Substitutions in a nanobody modelled against RlmH

The target was the 23S rRNA (pseudouridine(1915)-N(3))-methyltransferase RlmH from Eubacteriales. The site spanned a helix, nearby loops and short stretches of strand, mixing hydrophobic side chains with aspartates.

Target sequence: MNYTIYIKEKNLATNIKAAVHEYIKRLSPFCKATVCCAGKKKVAFASSDINILITPDQTGKHTISSEAFARMISDYALGGYSKISYFIGFSPDDLPILSDQTFFVSSMTLSNEICLIAFTEQLYRAYTINNNITYHK

Starting nanobody (VHH, 118 residues): QVQLVESGGGLVQAGGSLRLSCVVSGSSFELSKLGWYRQAPGKQRELVAAINAQGYTQYVDSVKGRFTISKDNAKKTVYLQMNSLKPEDTADYFCNLKRLYGSRGNVWGQGTQVTVSS

Predicted complex (target, then binder):
């Protein structure tokens, strides 16, 4: 699985980069994950099989559990999908096409950078669940 | 096998309304992204409306405010309510499902013709 994680920020703070890098490093045995800052007005998104919008908008009330997220990853892999893009801090109108999934990582409002850390930790957690690694309670 | 069967097309006067239906069998309907596309003679197939697993929607600009996509998970049916129809809306309308698992890719219905007369 190859993940591209777009965040609607021009730059990341040094401590945010370090925290995110730790989870990307832990993910490297299972998948490739890349973070791209996309705060500029005109951003070209790479093509992907699946697009997932991560938004604080609760209109649909779609908070996902860690177990449901792990199952979603497994289901997409079983479907033969290999390239997934995640979009943090974007509105639906910022994207050229409707995302395949739209969900929240938290019912509380998070900054884009805190959401990025939380999401990369949840991505690692999903792989620990799917590989029976002691980490998830 | 996943199968999509469209219905509800026909001939209608400009300013009229139609409701298209697409019944889906053999799939994880609730978790799939669904859409309506259209193709006029001599033109490329274009997106009209889409609805994702969580119920978020997208519309092409030319139909915003006139068309509404919706779904019924219990009936495994996706709808396109078309109001204030224009002759420019004349096309074959196709239902689309993006597969969650199994073989990756999109599944298409055979289409239903919509003809809007002036």
């Amino acid at each position: 699985m190859n993940y591209t994680i777009y965040i609607k920020e021009k730059n990341l703070a040094t401590n945010i980069k370090a925290a995110v890098h730790e989870y990307i490093k832990r993910l490297s045995p299972f998948c490739k994950a890349t973070v791209c800052c996309a705060g500029k007005k005109k951003v070209a998104f790479a093509s992907s099989d699946i697009n997932i919008l991560i938004t604080p908008d609760q209109t649909g009330k779609h908070t996902i559990s860690s177990e449901a997220f792990a199952r979603m990853i497994s289901d997409y892999a079983l479907g033969g999908y290999s390239k997934i893009s995640y979009f943090i801090g974007f509105s639906p109108d910022d994207l050229p096409i409707l995302s395949d999934q739209t969900f929240f990582v938290s019912s509380m409002t998070l900054s884009n950078e805190i959401c990025l850390i939380a999401f990369t930790e949840q991505l690692y957690r999903a792989y620990t669940i799917n590989n029976n690694i002691t980490y998830h309670k | 096998q996943v199968q999509l069967v469209e219905s509800g097309g026909g001939l209608v006067q400009a300013g009229g309304s139609l409701r298209l239906s697409c019944v889906v069998s053999g799939s994880s309907f609730e978790l799939s992204k669904l859409g309506w596309y259209r193709q006029a003679p001599g033109k490329q197939r274009e997106l009209v409306a889409a609805i994702n697993a969580q119920g978020y929607t997208q519309y092409v600009d030319s139909v915003k405010g006139r068309f509404t996509i919706s779904k019924d998970n219990a009936k495994k049916t996706v709808y396109l309510q078309m109001n204030s129809l224009k002759p420019e809306d004349t096309a074959d309308y196709f239902c689309n499902l993006k597969r969650l698992y199994g073989s990756r890719g999109n599944v298409w219905g055979q289409g239903t013709q919509v003809t809007v007369s002036s």

Every structure and every verdict on binding came from prediction of the interface, not from measurement. Numbering is sequential along each chain and follows no antibody scheme. Residues belong to the binder unless marked as the target's. Each mutant was made from the best design so far and compared with it.

The first mutant combined A53Y in CDR2 with R99S in CDR3. A53 had only grazed target D100 and Q101, while the R99 backbone hydrogen-bonded to target Y81. Predicted affinity fell sharply. S99 kept the backbone bond and Y53 hydrogen-bonded to target Q101, but Q54 lost its own hold on that residue and R104 lost a backbone bond to target G79. The tyrosine may have displaced a useful neighbour.

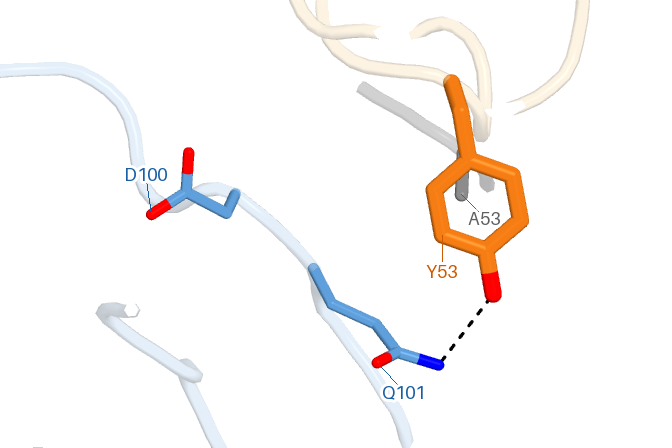
A53Y beside target D100 and Q101, with the old side chain gray, the new one orange and target residues blue. Only one of the repeated predictions is pictured each time, with dashes for its possible hydrogen bonds; the text counts only contacts that most of the models share.

Next came Y56R, T57S and Y101L. In CDR2, Y56 had rested against target T102 and T57 had brushed target L98; in CDR3, Y101 lay against target D75. Computed binding went far down, so the starting design was retained. The mutant could not be placed reliably on the target, leaving no contacts to explain the drop.

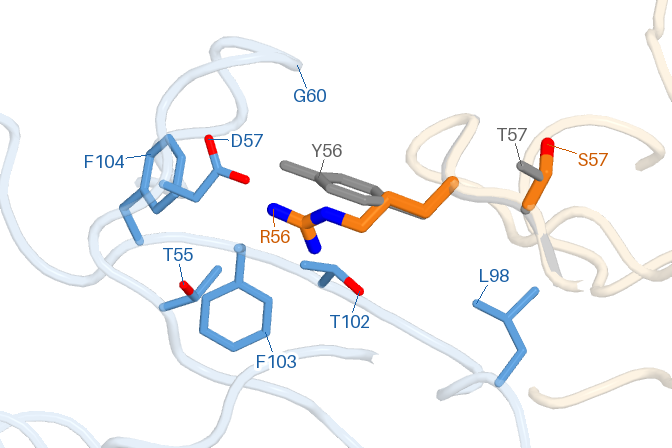
Y56R and T57S overlaid on the earlier design's pose, near target T55, D57, L98 and T102.

A50L in CDR2 was tried with L100F and S103T in CDR3. L100 had contacted target Y76, whereas A50 and S103 scarcely reached target L98 and G79, respectively. Predicted affinity rose, and all three substitutions were carried forward. L50 settled against target I97 and L98, F100 spread across target M72, D75 and Y76 on the helix, and T103 stayed peripheral. Fuller coverage of both patches probably outweighed the contacts lost at K33 and Q58, though no substitution was tested alone.

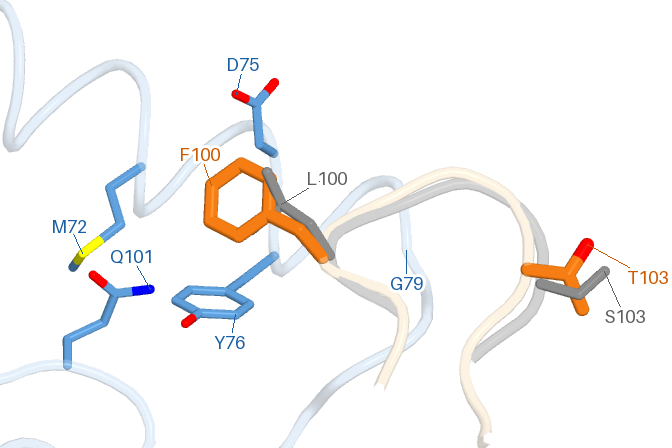
L100F and S103T with target M72, D75, Y76 and G79.

Another mutant paired I51L with K98S. I51 had been at the fringe of target L98, while K98 in CDR3 formed a salt bridge with target D100 and a hydrogen bond to the backbone of target D49. The pair was expected to reduce affinity greatly. L51 remained marginal, S98 made neither of the lysine's bonds, and F100 slipped off target M72 and D75. The lysine may have anchored the whole loop.

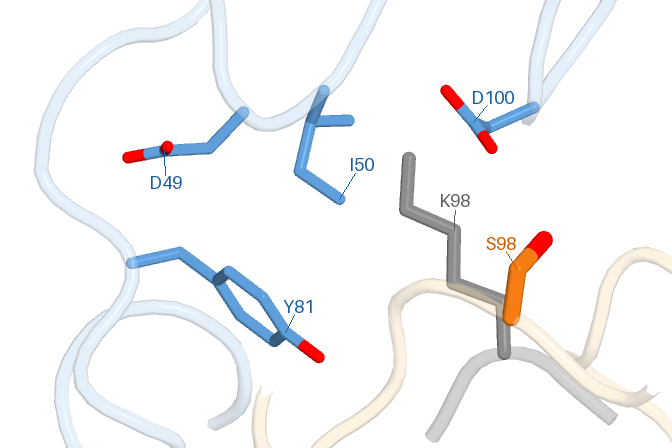
K98S among target D49, I50, Y81 and D100.

N52K and F100E were introduced together. N52 in CDR2 had touched target L98 and hydrogen-bonded to target T102 and the backbone of target S99; F100 covered the helix. This mutant was expected to be a much weaker binder, and its placement was uncertain. Lysine may have been too long for the asparagine's position, and glutamate may have been repelled by the site's aspartates.

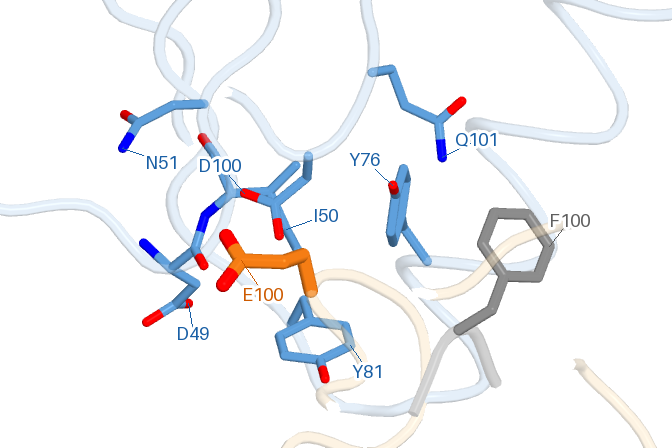
F100E overlaid on the earlier design's pose, near target D49, Y76, Y81 and D100.

The next set was N52V, Q58E and R104D. N52 had supplied its hydrogen bonds, Q58 lay along target I97 and L98, and R104 formed a salt bridge with target D49 while contacting target G80 and Y81. Computed binding dropped steeply, and no dependable complex emerged. Plausibly, valine's lack of a polar group and the added negative charge both suited this acidic surface poorly.

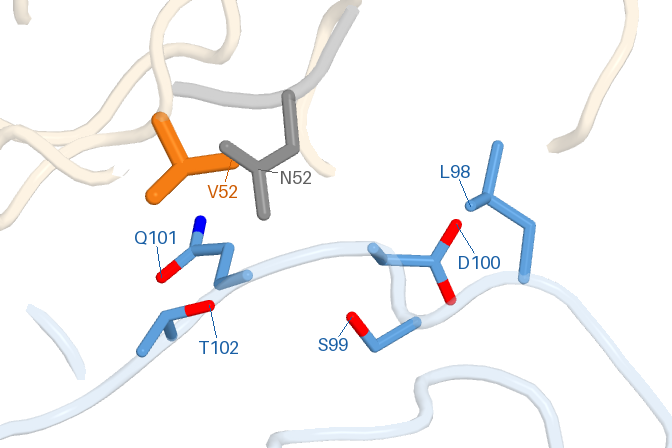
N52V beside the target segment from L98 to T102.

Y56N was combined with K98W. Y56 had leaned on target H62 and T102, and K98 linked target D49 and D100. Predicted affinity fell a long way. N56 hydrogen-bonded to target T102, but W98 hardly met target D100, and F100 lost its helix contacts. As with serine at position 98, removing the positive charge probably loosened CDR3.

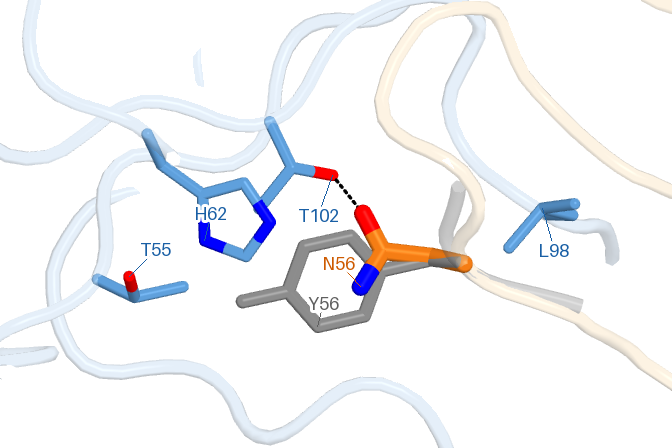
Y56N with target T55, H62, L98 and T102.

N52T, A53K and Y101N followed. N52 had bonded to target S99 and T102, A53 sat just within reach of target D100 and Q101, and Y101 contacted target D75. The combination was expected to reduce affinity severely. No trustworthy arrangement was found, so the cause stayed open, though threonine may have been unable to reproduce the asparagine's bonding geometry.

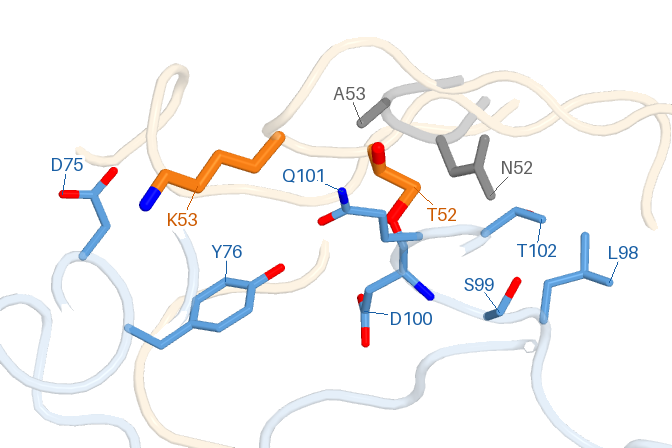
N52T and A53K with target L98, S99, D100, Q101 and T102.

A further mutant carried L50S, G102I and T103I. L50 had covered target I97 and L98, while G102 and T103 made only glancing contact around target G79. Computed binding went down substantially. S50 retained just a trace of contact with target L98, and neither isoleucine gained a real foothold. Lost hydrophobic contact was a likely cause, although replacing glycine could also have strained CDR3.

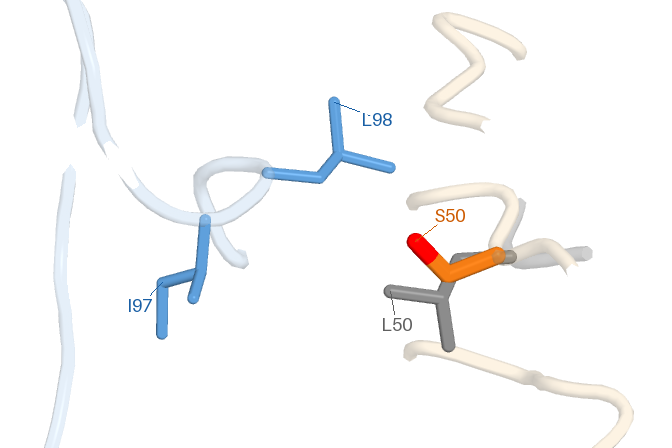
L50S next to target I97 and L98.

F100R and Y101R changed adjacent aromatic residues. F100 had lain across target M72, D75 and Y76, and Y101 against target D75. The pair was expected to enhance affinity, and this mutant became the best design so far. Both arginines formed salt bridges with target D75, and R100 still contacted target M72 and Y76. Arginine's long stem apparently preserved the packing while its tip added charge pairing, enough to offset R101 sitting near the similarly charged target R71.

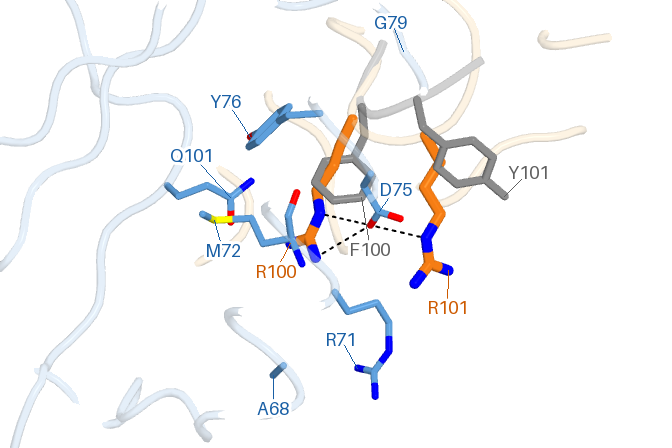
F100R and Y101R with target R71, M72, D75 and Y76.

L50F, R100V and G102I were then tried. L50 had contacted target I97 and L98, R100 paired with target D75, and G102 skimmed target G79. Predicted affinity fell heavily. F50 held only target L98, and V100 moved from the helix to target I50, D100 and Q101, while I102 met target D75. This suggested a rearranged CDR3 whose new contacts did not repay the lost salt bridge.

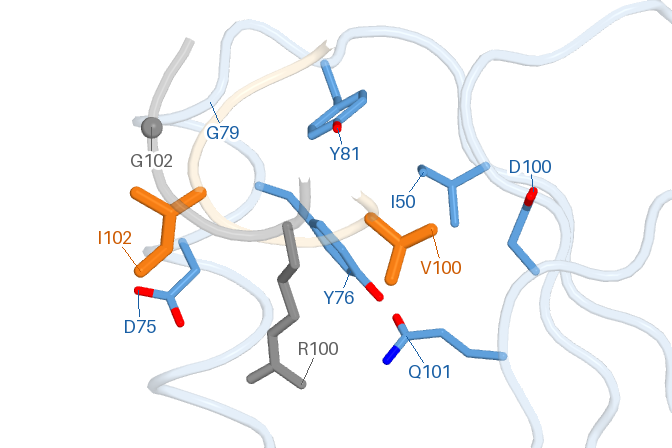
R100V and G102I with target I50, D75, Y76, D100 and Q101.

R100L came with G102L and R104S. R100 and R104 had formed salt bridges with target D75 and D49, respectively, and G102 sat at the edge of the interface. The result was expected to be a far weaker binder. L100 still touched target D75 and Y76, but L102 added little and S104 had no lasting partner. New backbone bonds to target G79 apparently could not replace the charge pairs.

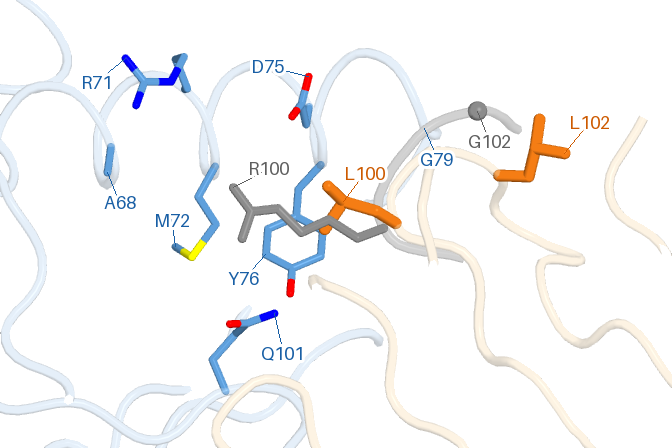
R100L and G102L near target M72, D75, Y76 and G79.

R104Y was paired with G105T. R104 had engaged target D49, G79, G80 and Y81, and the G105 backbone bonded to target Y81. Computed binding went down by a wide margin. Neither new residue kept a stable contact, K33 in CDR1 lost its salt bridge with target D100, and L31 now met target D75. The nanobody seemed to have shifted on the site.

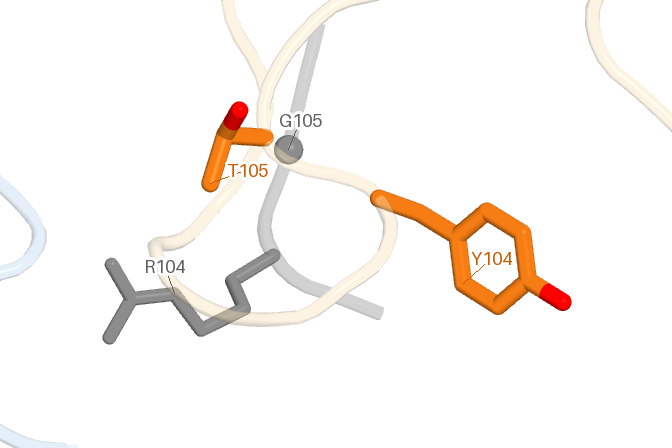
R104Y and G105T, with the old binder overlaid on the new pose and no target residue within drawing range.

I51V and N52T altered neighbouring CDR2 residues. I51 had only brushed target L98, whereas N52 hydrogen-bonded to target S99 and T102. Predicted affinity fell drastically, and the complex could not be modelled with confidence. Every mutant that replaced N52 ended this way, which pointed to a specific need for asparagine, although each carried other substitutions too.

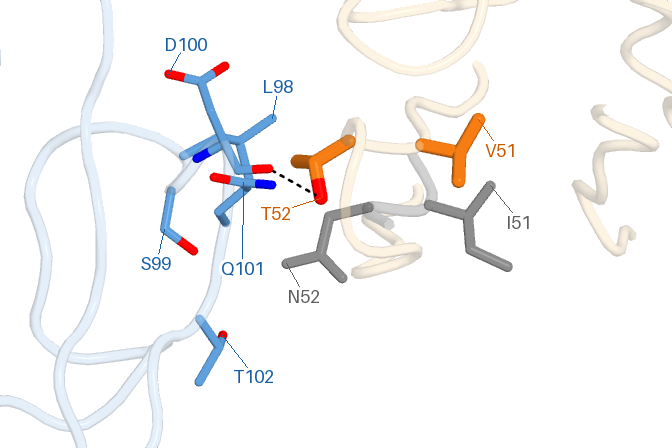
N52T and I51V beside the target segment from L98 to T102.

L50A, which restored the starting residue, was combined with R99P. L50 had rested on target I97 and L98, and the R99 backbone bonded to target Y81. Computed binding went down. P99 kept that bond, but A50 scarcely reached target L98, and the K33 salt bridge and G105 backbone bond disappeared. The drop fitted a preference for leucine at position 50, though proline may have contributed.

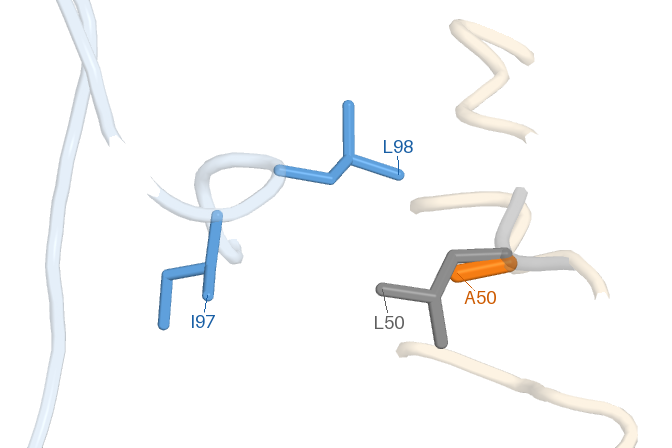
L50A next to target I97 and L98.

The best design overall carried A50L, L100R, Y101R and S103T relative to the start. Its interface was modelled confidently, and it was expected to be a much stronger binder than the starting nanobody.

Final sequence: QVQLVESGGGLVQAGGSLRLSCVVSGSSFELSKLGWYRQAPGKQRELVALINAQGYTQYVDSVKGRFTISKDNAKKTVYLQMNSLKPEDTADYFCNLKRRRGTRGNVWGQGTQVTVSS

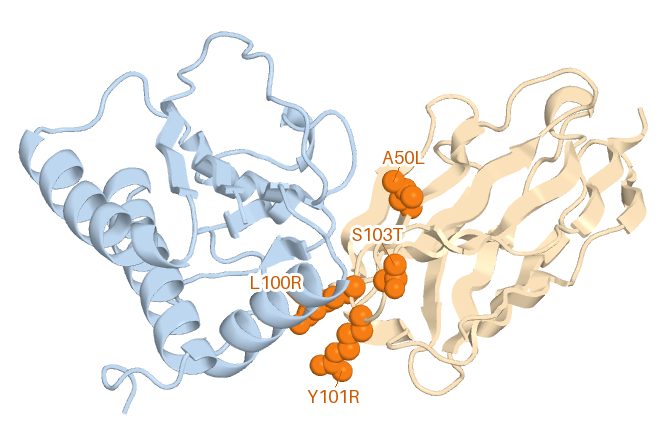
The whole final complex, with the target pale blue, the binder pale orange and side chains that differ from the start as orange spheres.

Taken together, the predictions favored long, positively charged side chains facing the target's aspartates: K33 and K98 at target D100, R104 at target D49, and R100 and R101 at target D75. Position 100 did best with a side chain that also lay along target M72 and Y76. At position 50 they favored leucine, which covered both target I97 and L98 where alanine, serine and phenylalanine did not.

The favored CDR2 also kept N52 hydrogen-bonded to target S99 and T102, Q54 and Y56 against target H62 and T102, and Q58 along target I97 and L98. The predictions argued against replacing N52, removing the charge at K98, R100 or R104, introducing acidic residues, or enlarging A53 or G102. Because substitutions always came in groups, these preferences for individual positions remained inferences.